Student: The target is an acyl carrier protein from Hyphomicrobiales: MQLYNIIGKVLGVDPATLSEDSNAQNTPKWDSLRHIEVVFAMESAFHVRFTMPEIASLRNLGDIRKLLLSKNVRLNEPENQRRVA
The starting binder is an antibody Fv: VH: QVQLQESGPGLVKPSETLSLTCTVSGYSILSDYFWGWIRQPPGKGLEWIGSILLEEFISYNPSLKTRVTISVDTSKNQFSLKLSSVTAADTAVYYCARTGIAYDGGRAYATDAGAIWGQGTMVTVSS VL: QSALTQPPSASGSPGQSVTISCTGTSSDVGNLDYVSWYQQHPGKAPKLMIYEVSKRPSGVPDRFSGSKSGNTASLTVSGLQAEDEADYYCSSYLEGARQVFGGGTKLTVL

Predicted complex (target, then binder):
């Protein structure tokens, strides 16, 4: 998953260990400094900007996905794998 | 304009807790800046005490770590310093400061880009 | 002791240049670019003169410049003026948002 690969790289963890519930309390190395790094990686990768209230409200990886979706970022559809029915 | 102002007692008795507050005006403390404390004993150099980011990431000078607590009150747009068990060696001018964040190679570092210092407040530890 | 080494004093005559050194290790100066320089007049708060090795904040004259080579950062003050007489501190930001300072250099304008 594109989102998990970016976050895994920033945190220095295997993306396969991440889930929608991953957060600072259950993921090694995810302190608020790394949290800021994740946010800036998202802004850079997806060409969006987050406000500080939005950043502070993120409780887990799933919230990051929801915020990106609210900014019209497309996350779940690899272009080269789409099949015509 | 963004301003930082230290406040608190100028005199603290030995063995008690030094407590200071920094009031931030013109900018939200819930932001992508580090908020920190630096001190300078009379006639001596500067010593960083600690910094806080987003209420949660706290970094302390190892030499003070066992005695220091930094905290944030977002409702008042303030951050605070508590230094316990003070002695005469803790007599100093105390500054609060905002420091920036720089991004390099996918990592965040503190930087003085956008740095702002308070005016400082003298704290004397004496009976 | 301070984490960064500065000479305790430096001097120069008006119109000359003086360079103040700040020596650390690869982990605080050599491999990172977050060195700052502060000027402090007696009884005053420190004033930021240089950040990120060589950048000047708005309002700082271009006769103040910074550089780094190996594990040593340098502040150069050219065209010395009487008002440049002050204490100068270097600092570096380290991993984990830690900050360390040099011991300070007293600059005298002769």
């Amino acid at each position: 998953m594109q989102l998990y690969n970016i976050i895994g790289k920033v945190l220095g963890v295997d993306p396969a260990t991440l889930s929608e519930d991953s957060n600072a309390q259950n993921t090694p190395k995810w302190d608020s400094l790394r949290h800021i790094e994740v946010v800036f990686a998202m802004e850079s990768a997806f060409h969006v900007r987050f406000t500080m209230p939005e950043i502070a409200s993120l409780r887990n990886l799933g919230d990051i996905r929801k915020l990106l979706l609210s900014k019209n970022v497309r996350l779940n559809e690899p272009e080269n794998q789409r099949r015509v029915a | 304009q963004v301003q930082l102002q230290e406040s608190g007692p100028g005199l603290v008795k030995p063995s008690e807790t030094l407590s200071l507050t920094c009031t931030v005006s013109g900018y939200s403390i819930l932001s992508d800046y580090f908020w920190g404390w630096i001190r300078q004993p009379p006639g001596k150099g500067l010593e960083w005490i600690g910094s806080i980011l987003l209420e949660e990431f706290i970094s302390y000078n190892p030499s003070l770590k066992t005695r220091v607590t930094i905290s944030v009150d977002t409702s008042k747009n303030q951050f605070s310093l508590k230094l316990s068990s003070v002695t005469a060696a803790d007599t100093a001018v105390y500054y609060c400061a905002r420091t920036g964040i720089a991004y390099d190679g996918g990592r965040a570092y503190a930087t003085d880009a956008g740095a702002i210092w308070g005016q400082g407040t003298m704290v004397t530890v004496s009976s | 002791q301070s984490a960064l080494t500065q000479p305790p004093s430096a001097s120069g005559s008006p119109g000359q240049s003086v360079t103040i050194s700040c020596t650390g290790t690869s982990s605080d100066v050599g491999n990172l670019d977050y060195v700052s320089w502060y000027q402090q007049h007696p009884g005053k708060a420190p004033k930021l003169m240089i950040y990120e090795v060589s950048k000047r904040p708005s309002g700082v004259p271009d006769r103040f410049s910074g550089s780094k080579s190996g594990n040593t950062a340098s502040l150069t003050v050219s065209g010395l003026q009487a008002e440049d007489e002050a204490d100068y501190y270097c600092s570096s930001y380290l991993e984990g948002a830690r900050q360390v300072f040099g011991g300070g250099t007293k600059l005298t304008v002769l």

Where do they meet?

Tutor: Mainly along a helical stretch of the target. VH F34 and L53 lie against target L33, F57 against D31, S32 and L33, and Y103 against I36 and F40. VH L54 meets target I36 and M52, D32 meets M52, and L30 meets A56. VH R107 forms a salt bridge with target E37, which also hydrogen-bonds to the backbone of VH A108.

Numbering runs sequentially along each chain. All structures and outcomes here are computed, with no experimental check. Each mutant is built on and compared with the reference, the best design so far.

Student: What happens with VH F34L+L53Q+R107Q?

Tutor: It comes out behind in the prediction, with no reliable pose. Both hydrophobic residues beside target L33 change, and glutamine lacks the charge that paired with E37. Any of these could be responsible.

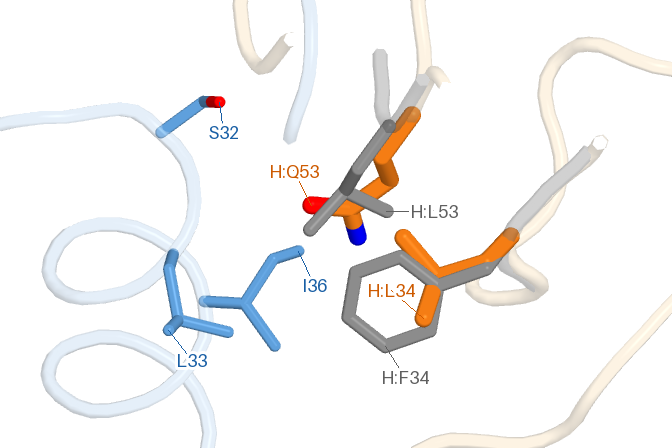
VH L53Q and F34L are overlaid on the earlier pose near target S32, L33 and I36, with old side chains gray, new ones orange and the target's blue. Each close-up shows one of several predicted models, with close polar atoms joined by dashes; the description keeps to bonds found in a majority of the models.

Student: And VH A113G?

Tutor: This mutant falls behind, and its placement is uncertain. VH A113 has no steady contact with the target, so contacts don't explain it. Glycine may loosen CDR-H3.

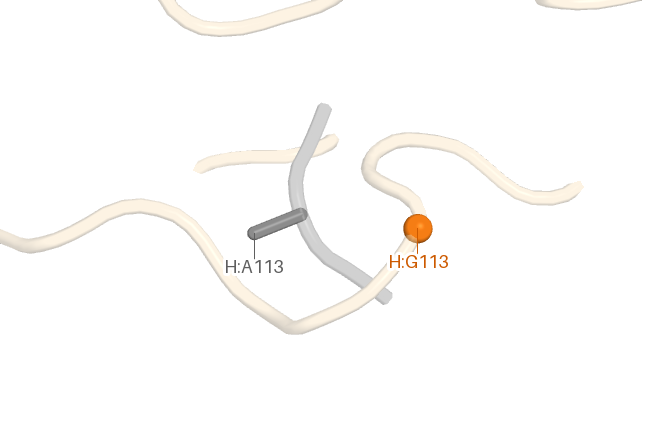
VH A113G is overlaid on the earlier pose, with no target residue near enough to draw.

Student: What about VH S31I+F57N+G106N?

Tutor: The prediction puts it behind and finds no convincing pose. VH S31 and G106 only graze target M52 and E37, whereas the F57 ring covers D31 through L33. Losing that ring is a plausible cause, though it isn't isolated.

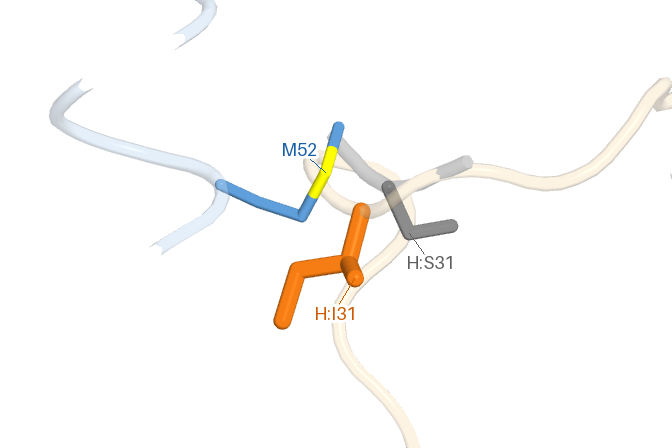
VH S31I is overlaid on the earlier pose beside target M52.

Student: How does VH L54Y do?

Tutor: It comes out behind, without a dependable pose. The leucine sits against target I36 and M52, and tyrosine's larger, rigid ring may fit that space poorly.

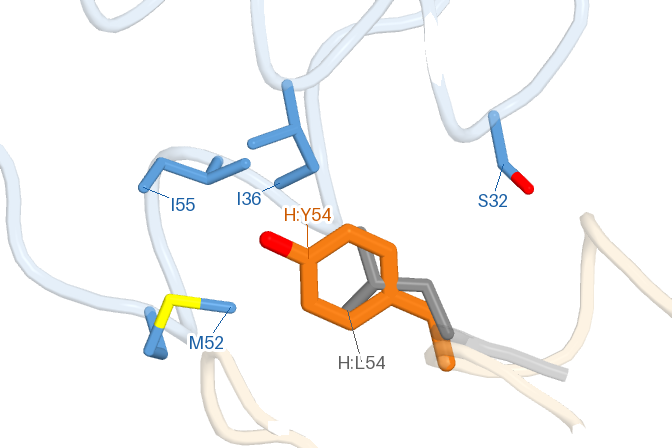
VH L54Y is overlaid on the earlier pose among target S32, I36, M52 and I55.

Student: Suppose we take VH D32S+L54T+Y103L.

Tutor: That lands behind too, and cannot be placed with confidence. All three side chains shrink where the reference touches target I36, F40 and M52. They may cover this hydrophobic patch less well.

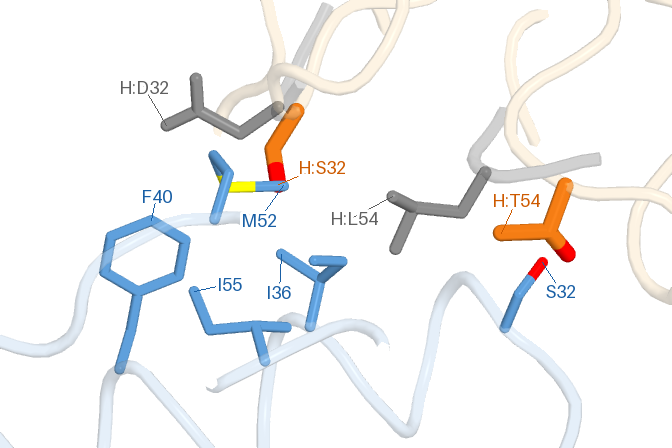
VH L54T and D32S are overlaid on the earlier pose near target S32, I36, F40, M52 and I55.

Student: What does VH R107F do?

Tutor: It puts the design behind, leaving the pose unresolved. The arginine pairs with target E37 and hydrogen-bonds to the backbone of V10. Phenylalanine can do neither, which suggests that a positive charge is useful here despite nearby target R34.

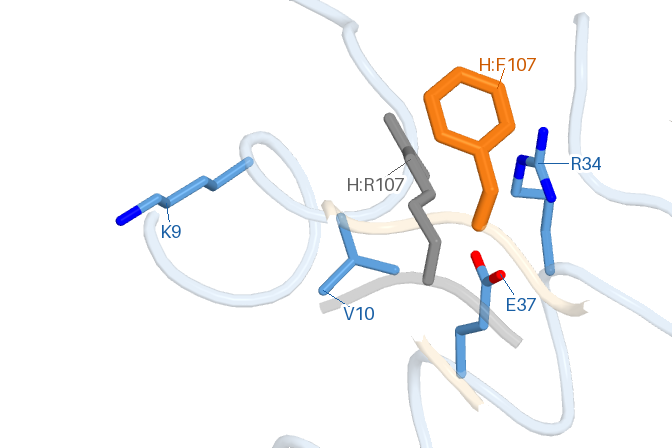
VH R107F is overlaid on the earlier pose near target K9, V10, R34 and E37.

Student: And VH L30P+D32K+Y103W?

Tutor: This one trails the reference, again with no trustworthy pose. Proline constrains the backbone beside target A56, lysine reverses the charge beside M52, and tryptophan adds bulk against I36 and F40. Their effects can't be separated.

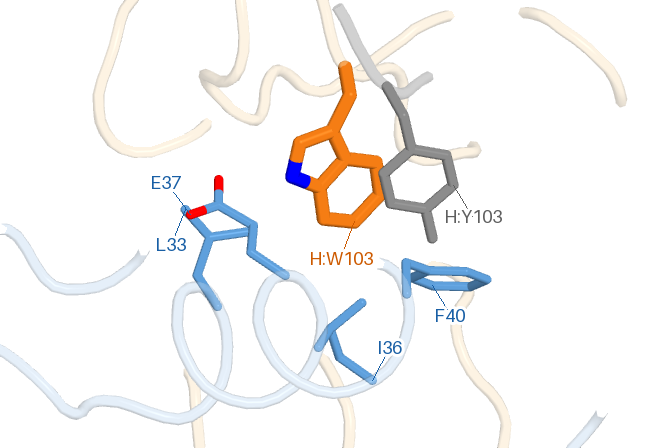
VH Y103W is overlaid on the earlier pose near target L33, I36, E37 and F40.

Student: What about VH F34L alone?

Tutor: It comes out far ahead in the prediction and becomes the reference. The phenylalanine lay against target L33, while the leucine only brushes S32. VH I101 now settles against target L33 and I36, and VH L54 shifts from M52 to A56. Removing the ring may let the surrounding residues seat better. The earlier triple containing F34L therefore probably suffered from L53Q, R107Q or the combination.

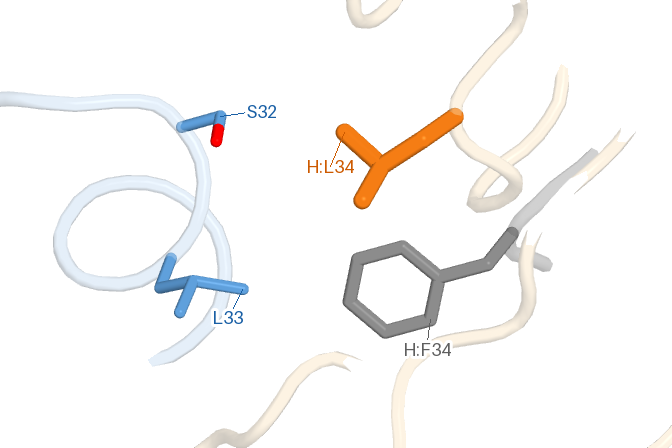
VH F34L is shown beside target S32 and L33.

Student: How does VH L54I+I101Y+Y103H fare?

Tutor: It drops far behind, with no credible pose. The substitutions alter the contacts with target A56, with L33 and I36, and with F40, respectively. Tyrosine may crowd the spot VH I101 fills, but no single cause is established.

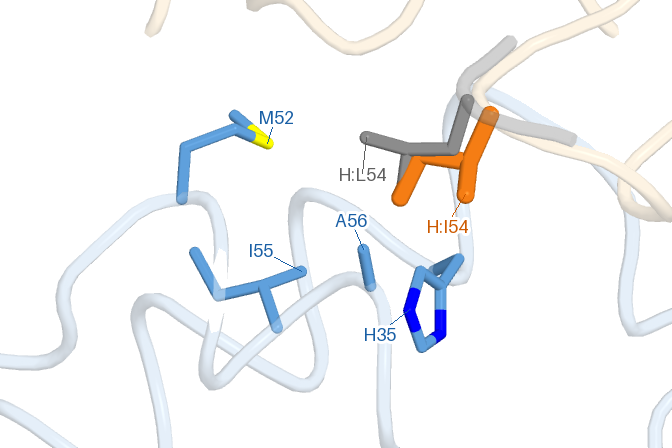
VH L54I is shown with target H35, M52, I55 and A56.

Student: And VH S31A+I101M+G106E?

Tutor: The prediction places it far behind, although the contacts hardly change. VH M101 still meets target L33 and I36, A31 grazes M52, and E106 grazes E37. Glutamate beside glutamate or a more flexible methionine could be costly, but that is conjecture.

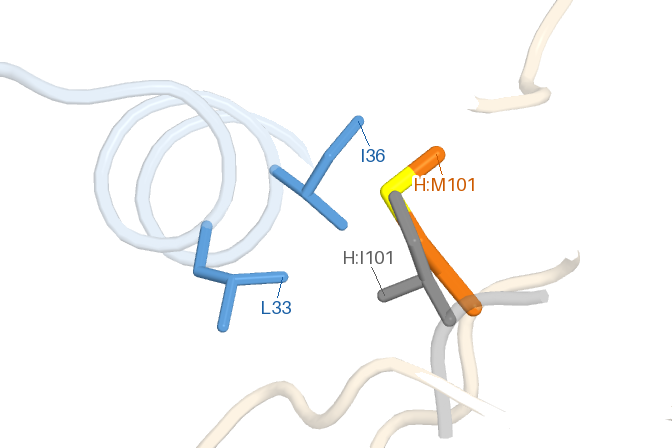
VH I101M is shown against target L33 and I36.

Student: What about VH S59E+R107K with VL A97K?

Tutor: That comes out behind. VH K107 preserves the salt bridge to target E37. VL K97 keeps alanine's contact with target L33 and gains a salt bridge to D31, but sits near positive R34. VH E59, where serine had no steady contact, brings a negative charge near target D31. The added repulsions may outweigh the new pairing.

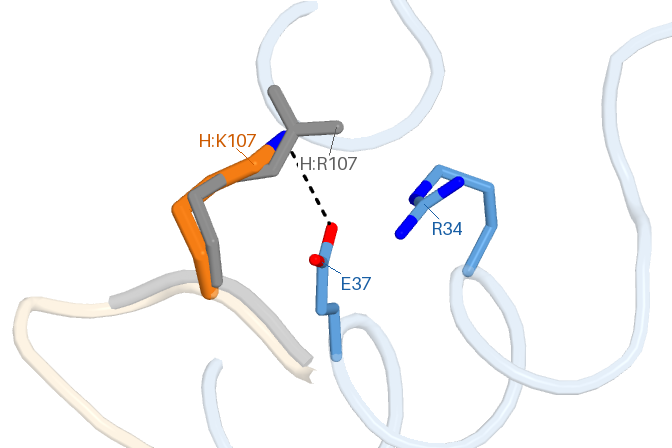
VH R107K is shown with target R34 and E37.

Student: And VH L54I+E56D+I101L?

Tutor: These conservative substitutions leave it far behind. VH I54 reaches target M52 and I55 as well as A56, and D56 remains peripheral, near A24 and Q25. VH L101 keeps target I36 but loses L33. That loss may matter, though methionine kept both contacts in a mutant that also trailed, so isoleucine's exact shape could count.

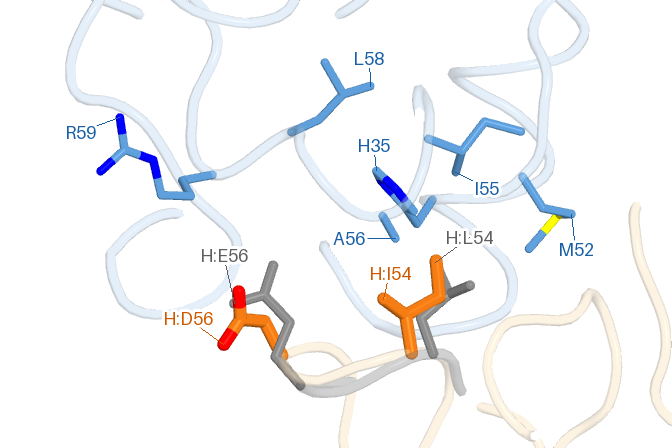
VH L54I and E56D are shown near target H35, M52, I55, A56, L58 and R59.

Student: What happens with VH G106A+R107N+A108Y?

Tutor: It finishes far behind, and no pose is well supported. Asparagine gives up the salt bridge to target E37. VH A108 nestles against target L33, I36 and E37, with backbone hydrogen bonds to R34 and E37, so there is probably little room for tyrosine.

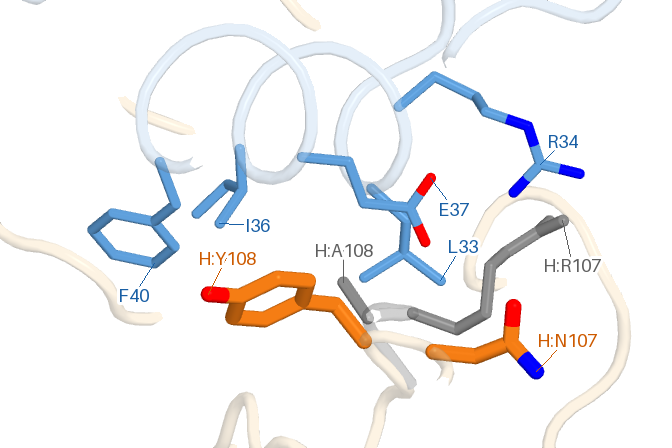
VH A108Y and R107N are shown near target L33, R34, I36, E37 and F40.

Student: How about VH E56P+A108P+Y109R?

Tutor: This also comes out far behind, with its placement in doubt. VH E56 and Y109 touch the target only lightly. Proline at VH 108 removes the backbone NH, a likely donor to target E37, although the other substitutions may contribute.

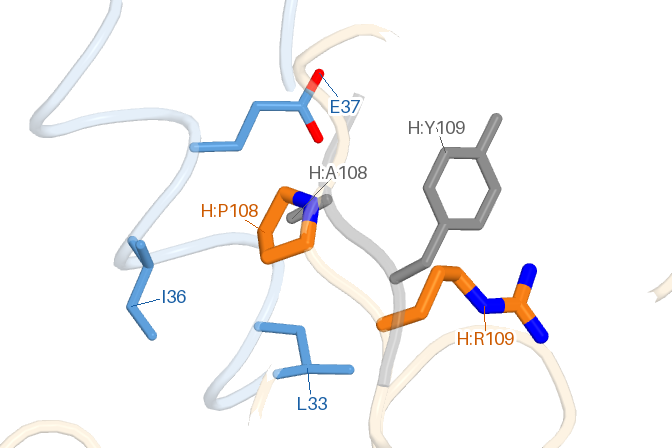
VH A108P and Y109R are shown near target L33, I36 and E37.

Student: And VH D32L+R107K+A110P?

Tutor: It comes out ahead and is the new reference. VH D32 only skimmed target I36 and M52, but leucine rests against both and F40, a sensible match for a hydrophobic patch. VH P110 makes fuller contact with target L33 than alanine did, and K107 keeps the E37 salt bridge. Better hydrophobic coverage is a reasonable explanation, but no substitution earns the credit alone.

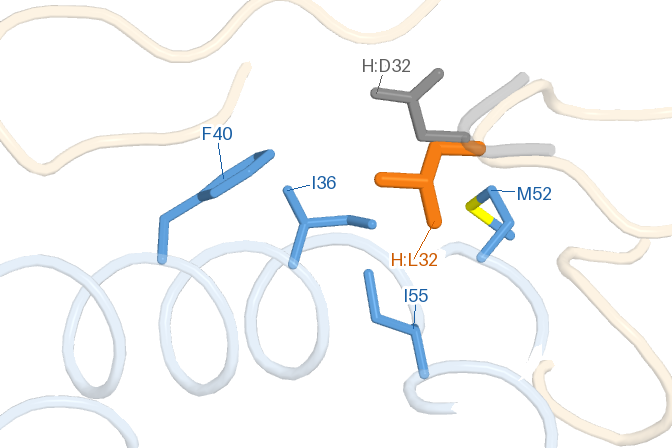
VH D32L is shown with target I36, F40, M52 and I55.

Student: What does VH E56G do?

Tutor: It comes out about level, so the reference stays. In that design VH E56 has a salt bridge to target R59, while glycine merely grazes Q25. VH F57 also loses contact with target D31. The salt bridge appears dispensable.

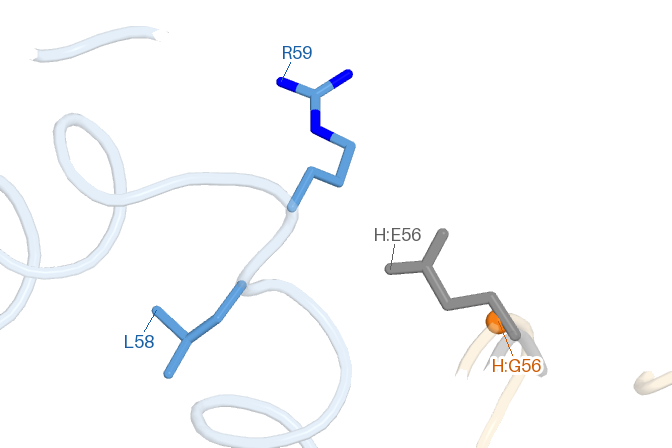
VH E56G is shown near target L58 and R59.

Student: And VH E56G+I58P+T99I?

Tutor: The prediction puts this mutant ahead, and it becomes the reference. VH G56 lightly touches target A24 and Q25. Both VH E55 and position 56 lose salt bridges to target R59, and VH F57 again leaves D31. Neither VH 58 nor 99 has a steady target contact before or after, so contacts don't explain the gain. Since E56G alone is neutral, the other substitutions or the combination may help shape the loops.

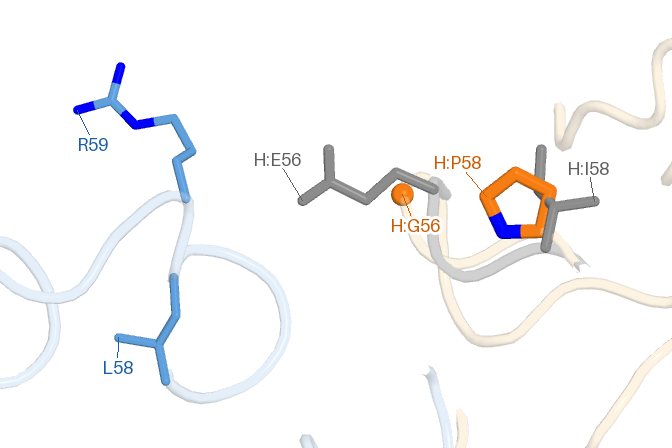
VH E56G and I58P are shown near target L58 and R59.

Student: Which design is best overall?

Tutor: That one, carrying VH D32L+F34L+E56G+I58P+T99I+R107K+A110P. It comes out far ahead of the start, with a confidently predicted interface.

Its sequence is: VH: QVQLQESGPGLVKPSETLSLTCTVSGYSILSLYLWGWIRQPPGKGLEWIGSILLEGFPSYNPSLKTRVTISVDTSKNQFSLKLSSVTAADTAVYYCARIGIAYDGGKAYPTDAGAIWGQGTMVTVSS VL: QSALTQPPSASGSPGQSVTISCTGTSSDVGNLDYVSWYQQHPGKAPKLMIYEVSKRPSGVPDRFSGSKSGNTASLTVSGLQAEDEADYYCSSYLEGARQVFGGGTKLTVL

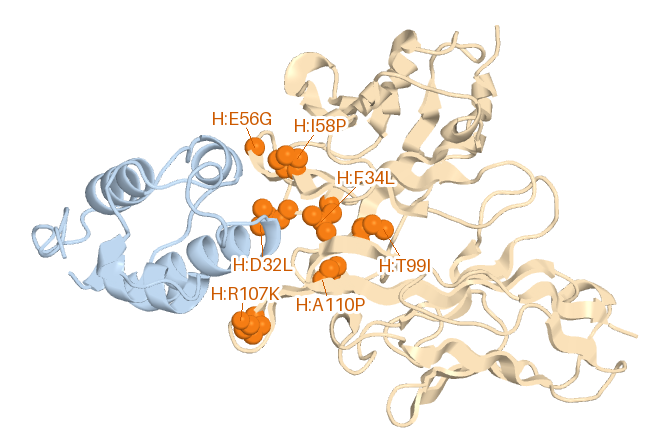
The final complex is shown with the target pale blue, the binder pale orange and the side chains that differ from the start as orange spheres.

Student: So what does this target want from a binder?

Tutor: The predictions favor closely fitted hydrophobic side chains over its helical surface. Target L33 is surrounded by VH I101, A108 and P110 and by VL A97, while target I36 meets VH L53, I101 and A108. VH L32 covers target F40 and M52, and VH L30 meets A56. The aromatic VH Y103 lies against target E37 and F40, and VH F57 against A24, S32 and H35.

At target E37, they favor a positive side chain at VH 107 and a small residue with a free backbone NH at VH 108. Salt bridges to target R59 seem optional.

The clearest single lesson is leucine over phenylalanine at VH 34. Substitutions tested alone also argue against tyrosine at VH 54, phenylalanine at VH 107 and glycine at VH 113. Less certainly, because the evidence comes from combinations, the predictions favor keeping VH L54 and I101, and avoiding bulk or proline at VH 108 and like charges beside target D31, R34 or E37.